The antibody covers a largely hydrophobic patch on a zinc/iron-chelating domain-containing protein, made of helices, nearby strands and loops, with charged residues along its edges.

Target: MRSCGSCTLCCKVLRVEALDKPAGAWCPSCRKGIGCEIYETRPGECRTFGCLWLADEQFPAEMKPERSKIVIALESGGGRVGVYVDPDTPTAWKRPETYAMLKRMAAVQAGRRGQVIVFIRDRAIAVLPDRDEDLGAANVAGKAIHYRQNMMTGRIEVEVTDSAAAPAA

Starting Fv: VH: EVQLVESGPGLVQPSQSLSITCTVSGFSLSDYAVHWVRQSPGKGLEWLGVINGNDLTLYNAAFISRLSITKDNSKSQVFFKMNSLQPNDTAVYYCDREKNDDDDFEYWGQGTLVTVSA VL: DVLMTQSPLSLPVSLGDQASISCRSSQTLRFFFGNNFLEWYLQKPGQSPKLLIYKASNRAYGVPDRFSGSGSGTDFTLKISRVEAEDLGVYYCFQDYLLPYTFGGGTKLEIK

A model of the two together, with the target as the first chain:
């Protein structure tokens, strides 16, 4: 049965709007290597987060986030594989075995109209079966990432748009 | 009641284009993916492609050069077009509503036979 | 392409018998959380295919509990605990793991 143990990497890599915590900076309520000091009252963003390594015991043991420097989560009901990289090791997702795994995930997601997105601070990178596409500062509130197929080439194209905002009161 | 109904030409001459309309009712095309599948005696069931609620399309690579799937949400219609038909494209063509996380139902149309004369 | 191989091609049974149909894929269909992207369909003569089992082992709504799916990775089985006349037809397995999605060749369940 897996537990976080000393791993607290999600407290660094996730953006948490309710706490004004930017992606890639340690949460002030986190004791590094121990855990969240406000676990029982943590924001909804943290409650809905699910570390794949923790949740799926068949996920490779070496992918524990404190060792791999990446946190992988299934989001939007499985429609997105989120890959949250420690910004102090920004190439961790490109280690050969890790990258091959992400490309396999991208191949499976392609048929399911799903996404594999790498997040490093505010930066987002779409991992596609045939390429990686840098989306710039798309890991911020109010941005949405969409996939579309180019009808002439059959390639998946990626578009970043503004999410619909509530009208001013 | 969820329903899908394919409407096609029946008979097509070699090298011509095929157009089939899938008219749906009981659900919104913006909420569900619709797949196209054909069935022939020689090749059995073949998956051809899909269009999802946000208009993303994916095609079987064997057909991508001659296949187009589009839709009109306001008319509740999905349009299937395939170019350059040959006799081995003779098949029953189906549209199929994918089940989603909110319900376990998958619904198929009754299919429409398309014959490509020799 | 993922090749889906069904056996047997024809399965004669008496009503009330247990039936077992095999499907083998040329590569793993297993994804996270033990999900296997493998479906089973029944097609009766003159009808469209009807979904029976999704993700290898989940019965679709309204499918009787005499149908069960099992297996993981590359080897999958559909079982019917007590065959009824309405169960006769052709059974197909289908993978929606990797593009292009592919069907097995079918297994005809018929009366001895």
């Amino acid at each position: 049965m897996r537990s976080c143990g000393s791993c607290t990497l999600c407290c660094k890599v996730l953006r948490v709007e309710a706490l004004d915590k930017p992606a890639g900076a340690w949460c002030p309520s986190c004791r590094k290597g121990i855990g969240c000091e406000i676990y029982e009252t943590r924001p909804g963003e943290c409650r809905t987060f699910g570390c794949l390594w923790l949740a799926d015991e068949q996920f490779p043991a070496e992918m524990k986030p404190e060792r791999s420097k990446i946190v992988i989560a299934l989001e939007s009901g499985g429609g997105r594989v989120g890959v949250y990289v420690d910004p102090d090791t920004p190439t961790a997702w490109k280690r050969p075995e890790t990258y091959a795994m992400l490309k396999r995930m991208a191949a499976v997601q392609a048929g399911r109209r799903g996404q594999v997105i790498v997040f490093i601070r505010d930066r987002a990178i779409a991992v596609l079966p045939d390429r990686d596409e840098d989306l710039g500062a798309a890991n911020v509130a109010g941005k949405a990432i969409h996939y579309r197929q180019n009808m002439m080439t059959g390639r998946i194209e990626v578009e970043v748009t503004d999410s619909a905002a509530a009208p001013a009161a | 009641e969820v329903q899908l109904v394919e409407s096609g030409p029946g008979l097509v001459q070699p090298s011509q284009s095929l157009s089939i309309t899938c008219t749906v009712s009981g659900f919104s095309l913006s909420d569900y993916a619709v797949h196209w599948v054909r069935q022939s005696p020689g090749k059995g069931l073949e998956w051809l492609g899909v269009i999802n609620g946000n208009d993303l399309t994916l095609y079987n690579a064997a057909f991508i050069s001659r296949l187009s799937i589009t839709k009109d949400n306001s008319k509740s219609q999905v349009f299937f077009k395939m170019n350059s038909l040959q006799p081995n494209d003779t098949a029953v063509y189906y549209c199929d509503r994918e089940k989603n996380d909110d319900d376990d139902f998958e619904y198929w149309g009754q299919g429409t036979l398309v014959t490509v004369s020799a | 392409d993922v090749l889906m191989t069904q056996s047997p091609l024809s399965l004669p049974v008496s009503l009330g018998d247990q039936a077992s149909i095999s499907c083998r894929s040329s590569q793993t269909l297993r994804f996270f959380f033990g999900n296997n992207f493998l479906e089973w369909y029944l097609q009766k003569p003159g009808q469209s295919p009807k979904l029976l089992i999704y993700k290898a082992s989940n019965r679709a709504y309204g499918v009787p509990d005499r149908f069960s799916g099992s297996g993981s990775g590359t080897d999958f089985t559909l079982k019917i605990s007590r065959v009824e006349a309405e169960d006769l037809g052709v059974y197909y397995c289908f993978q929606d793991y990797l593009l292009p999605y592919t069907f097995g060749g079918g297994t005809k369940l018929e009366i001895k």

Heavy and light chain residues carry H: and L:, target residues have no prefix, and numbering is sequential along each chain. All structures and binding effects here are computed rather than measured, so they may be mistaken.

## Mutant 1: L:L99F

L:L99 in CDR-L3 rests against G111. With phenylalanine there, computed binding goes down sharply, and no reliable binding mode emerges. A glycine lets its neighbour come right up to the backbone, so there is probably no spare room for a ring.

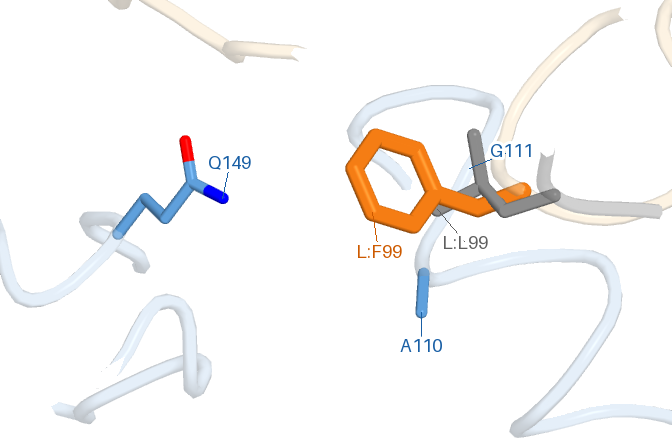
L:L99F beside A110, G111 and Q149, with the old side chain in gray, the new one in orange and target residues in blue. The close-ups each come from a single predicted structure, whose polar contacts are dashed; the text counts only contacts that most of the models share.

## Mutant 2: H:Y59R

In CDR-H2, H:Y59 touches M151. Arginine leaves computed binding about level, so the starting design remains the reference. The new side chain finds no lasting partner, which suggests that the M151 contact is worth little.

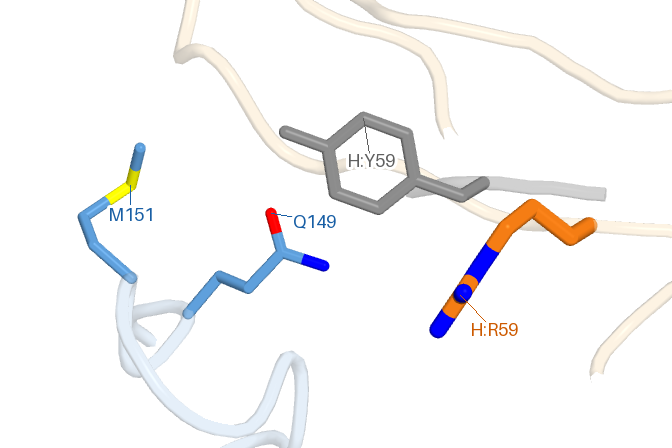
H:Y59R near Q149 and M151.

## Mutant 3: L:F32P

L:F32 in CDR-L1 sits among L52, F59, L74 and M105. Proline brings a predicted gain, and this mutant becomes the reference.

Of those partners, the proline keeps only L52. However, L:R30 now forms a salt bridge with D56 and L:F31 reaches L74 and V81, while H:E98 loses its salt bridge to R113. A smaller, more rigid residue may help the loop seat its other side chains.

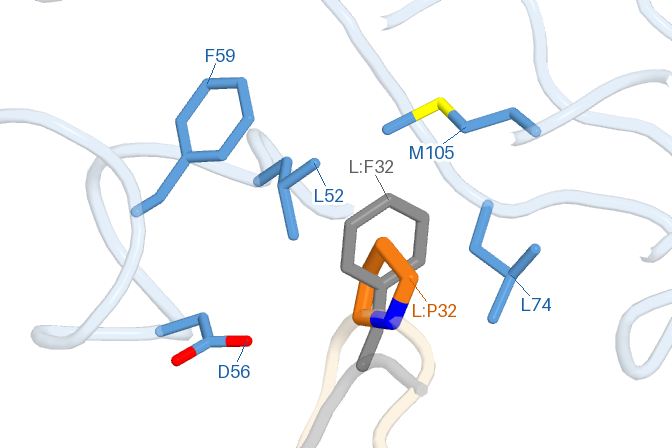
L:F32P among L52, D56, F59, L74 and M105.

## Mutant 4: L:L98V

L:L98 in CDR-L3 lies against the helix at A107 and V108. Valine causes a large predicted loss, and the antibody can no longer be placed with confidence. Being shorter and branched nearer the backbone, valine may fail to reach the helix.

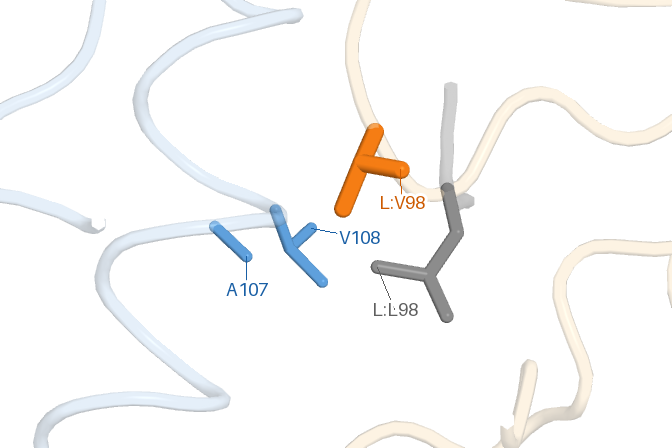
L:L98V next to A107 and V108.

## Mutant 5: H:L58Y

In the reference, H:L58 of CDR-H2 contacts G111. Computed binding goes far down with tyrosine. The ring lies on R113 instead and the antibody shifts, gaining hydrogen bonds from H:N52 to R113 and H:N54 to H146. Meanwhile Q149 loses its contact with H:L56 and its backbone hydrogen bond with H:T57. The new bonds apparently cannot make up for the displacement.

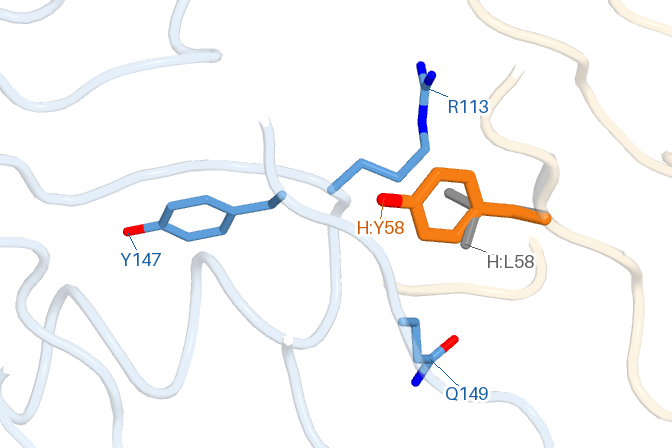
H:L58Y with R113, Y147 and Q149, the old binder superimposed on the new pose.

## Mutant 6: H:L58W

The same leucine on G111 now becomes tryptophan. The result is a predicted loss, though a milder one than with tyrosine. Again the ring moves to R113, the antibody shifts and the same two Q149 interactions disappear. Both mutants suggest that an aromatic side chain here pushes CDR-H2 out of position.

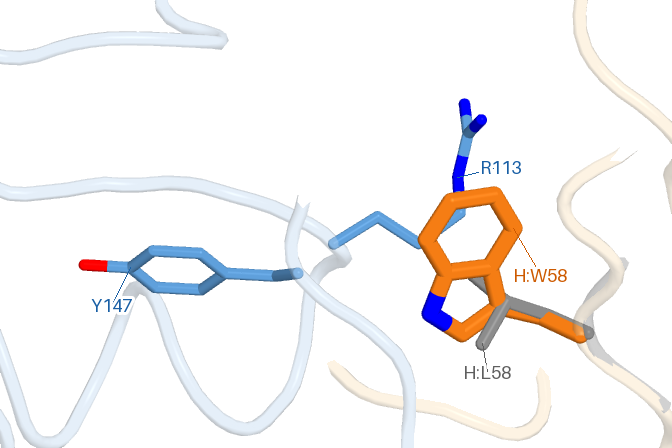
H:L58W with R113 and Y147, the old binder superimposed on the new pose.

## Mutant 7: L:R30Q

L:R30 in CDR-L1 makes a salt bridge with D56 and leans on Q58. Glutamine sends computed binding down steeply, leaving no dependable model of the complex. It is shorter and uncharged, so the missing ion pair is the likely cause.

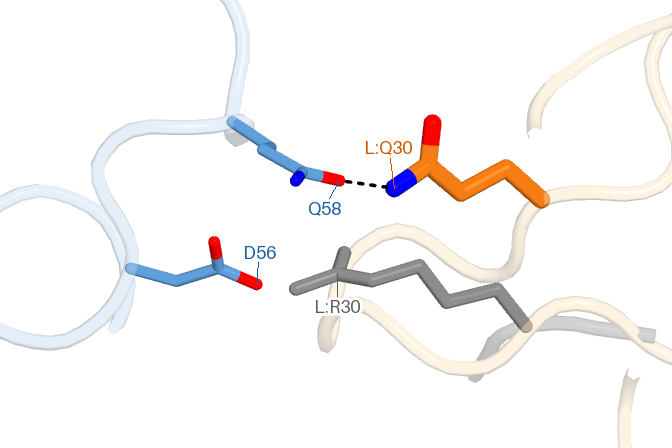
L:R30Q beside D56 and Q58.

## Mutant 8: L:F33Y

L:F33, also in CDR-L1, touches L52, A55 and L74 and has a backbone hydrogen bond to D56. Adding a hydroxyl to its ring produces a large predicted loss. The complex is too uncertain to read contacts from, but a snug, nonpolar site could plausibly reject the extra length and polarity.

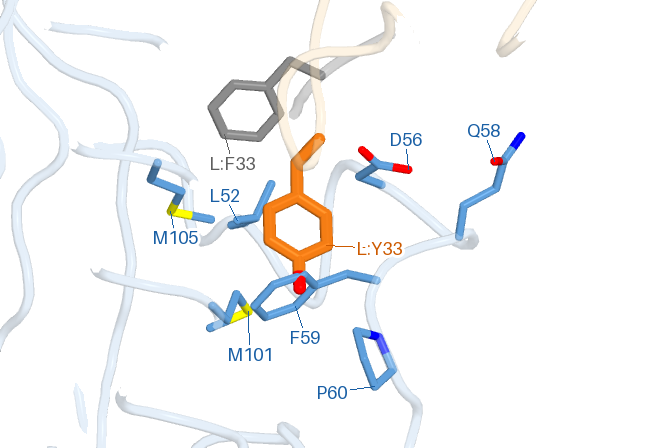
L:F33Y overlaid on the earlier design's pose, near L52, D56, F59 and M105.

## Mutant 9: L:Y101H

L:Y101 in CDR-L3 lies against G111 and hydrogen bonds to its backbone. Histidine makes essentially no difference to computed binding and is not carried forward. It preserves both interactions, although the antibody shifts and trades some contacts elsewhere. Either polar ring seems able to do this job.

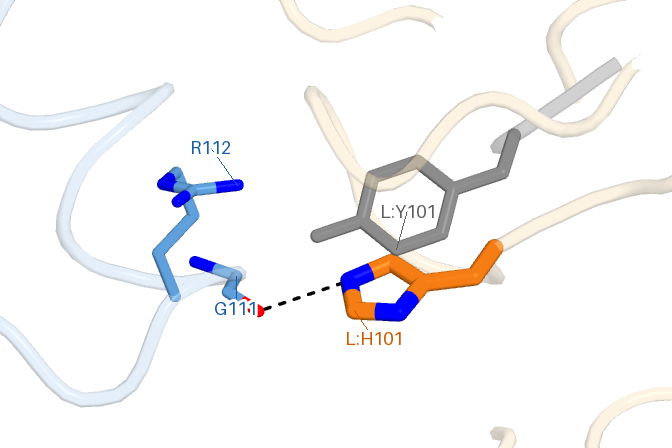
L:Y101H next to G111 and R112.

## Mutant 10: H:L56W

H:L56 in CDR-H2 contacts R113, Q149 and I156. Computed binding goes up with tryptophan, making L:F32P + H:L56W the reference. The indole keeps all three partners and adds Y147, while L:F31 loses touch with L74. This surface probably has room for a broad ring, which covers more of it than leucine can.

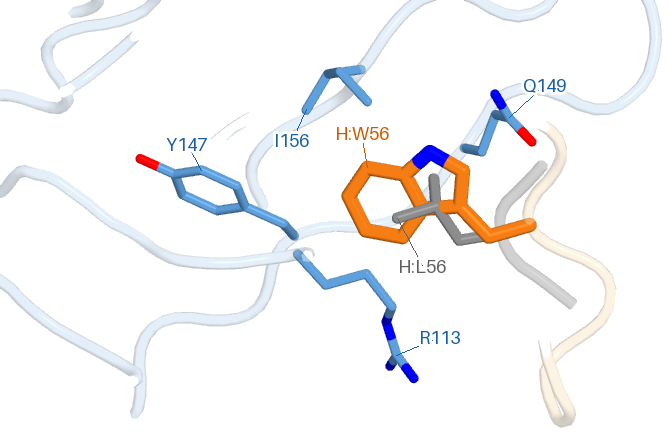
H:L56W among R113, Y147, Q149 and I156.

## Mutant 11: L:F37G

L:F37 in CDR-L1 rests on V108 and R112. A large predicted loss follows its replacement by glycine, and no convincing bound arrangement remains. The ring may hold R112 in place for its salt bridge with L:D96, and may also support its own loop.

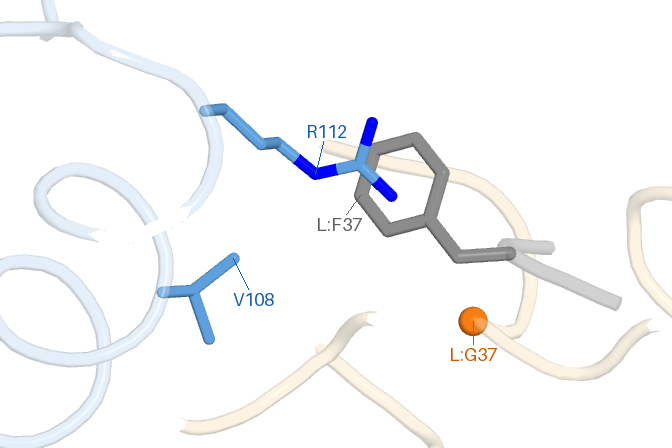
L:F37G beside V108 and R112.

## Mutant 12: L:F31M

In the current reference, L:F31 of CDR-L1 nestles among V81, M105, V108 and Q109. Methionine takes computed binding down a long way. It retains only M105 and V108, and the antibody shifts, pulling H:W56 off Q149 and I156 and breaking the backbone hydrogen bond of H:T57 with Q149. The rigid phenyl ring may help orient the whole Fv.

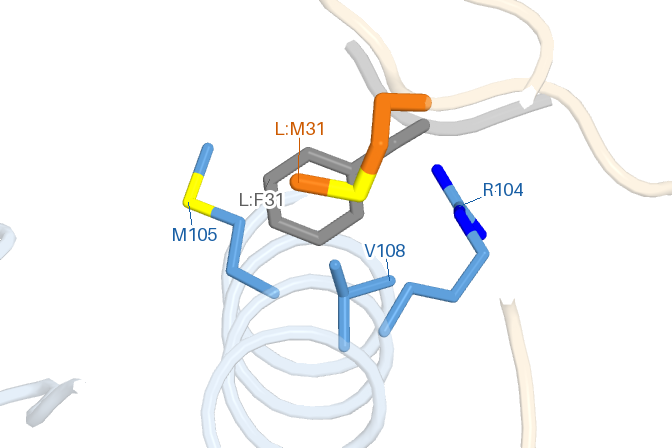
L:F31M with R104, M105 and V108, the old binder superimposed on the new pose.

## Mutant 13: L:F33G

This mutation removes the L:F33 ring from L52, A55 and L74. It yields a predicted gain and joins the reference. Glycine keeps just the backbone hydrogen bond to D56, while L:P32 moves from L52 to F59 and L:F37 loses V108.

The contacts alone do not explain the gain. Taken with the tyrosine result, it hints that this position is crowded and that glycine lets the loop settle.

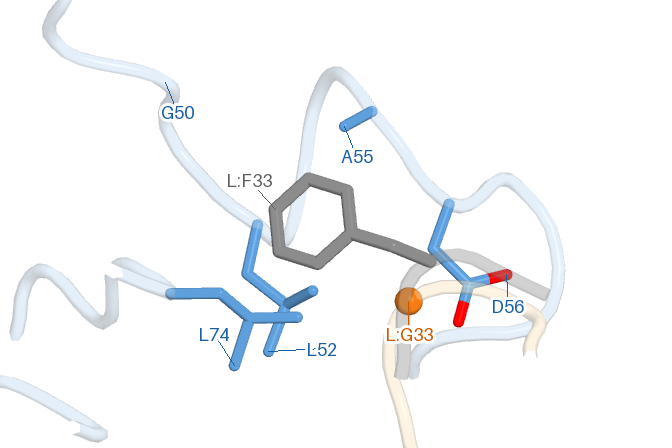
L:F33G near G50, L52, A55, D56 and L74.

## Mutant 14: L:P32I

L:P32 now touches F59 and M105. With isoleucine, computed binding holds roughly steady, so proline stays. Isoleucine keeps both partners and adds L52, L74 and V81. Perhaps the extra packing only offsets the loss of proline's rigidity.

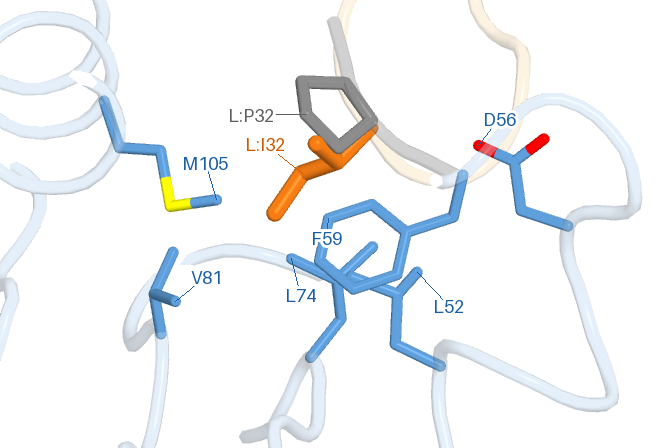
L:P32I among L52, D56, F59, L74, V81 and M105.

## The resulting design

The best design is L:F32P + H:L56W + L:F33G, a large predicted gain over the start, with a confidently modelled interface.

Final Fv: VH: EVQLVESGPGLVQPSQSLSITCTVSGFSLSDYAVHWVRQSPGKGLEWLGVINGNDWTLYNAAFISRLSITKDNSKSQVFFKMNSLQPNDTAVYYCDREKNDDDDFEYWGQGTLVTVSA VL: DVLMTQSPLSLPVSLGDQASISCRSSQTLRFPGGNNFLEWYLQKPGQSPKLLIYKASNRAYGVPDRFSGSGSGTDFTLKISRVEAEDLGVYYCFQDYLLPYTFGGGTKLEIK

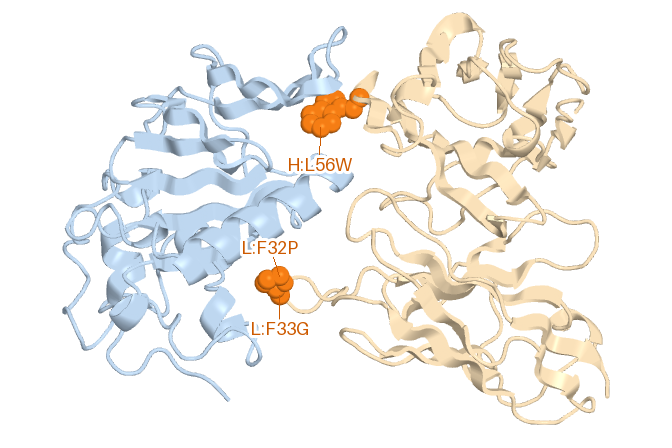
The whole final complex, with the target in pale blue, the binder in pale orange and the side chains that differ from the start as orange spheres.

## What this target wants

In CDR-L1, the predictions favor arginine at L:30 to pair with D56, phenylalanine at L:31 against V81, M105 and V108, and phenylalanine at L:37 on R112. Between them they prefer smaller residues: proline or isoleucine at L:32, and glycine at L:33, whose backbone still bonds to D56.

Along the helix from A107 to G111, leucine is favored at L:98, L:99 and H:58, with tyrosine or histidine at L:101 bonding to the G111 backbone. L:D96 pairs with R112, though no mutant tests it. Tryptophan is preferred at H:56, against R113, Q149 and I156, whereas H:59 appears to matter little.

The predictions argue against aromatic rings at L:99 or H:58, tyrosine at L:33, shortening L:98, neutralizing L:30, and removing the rings at L:31 or L:37.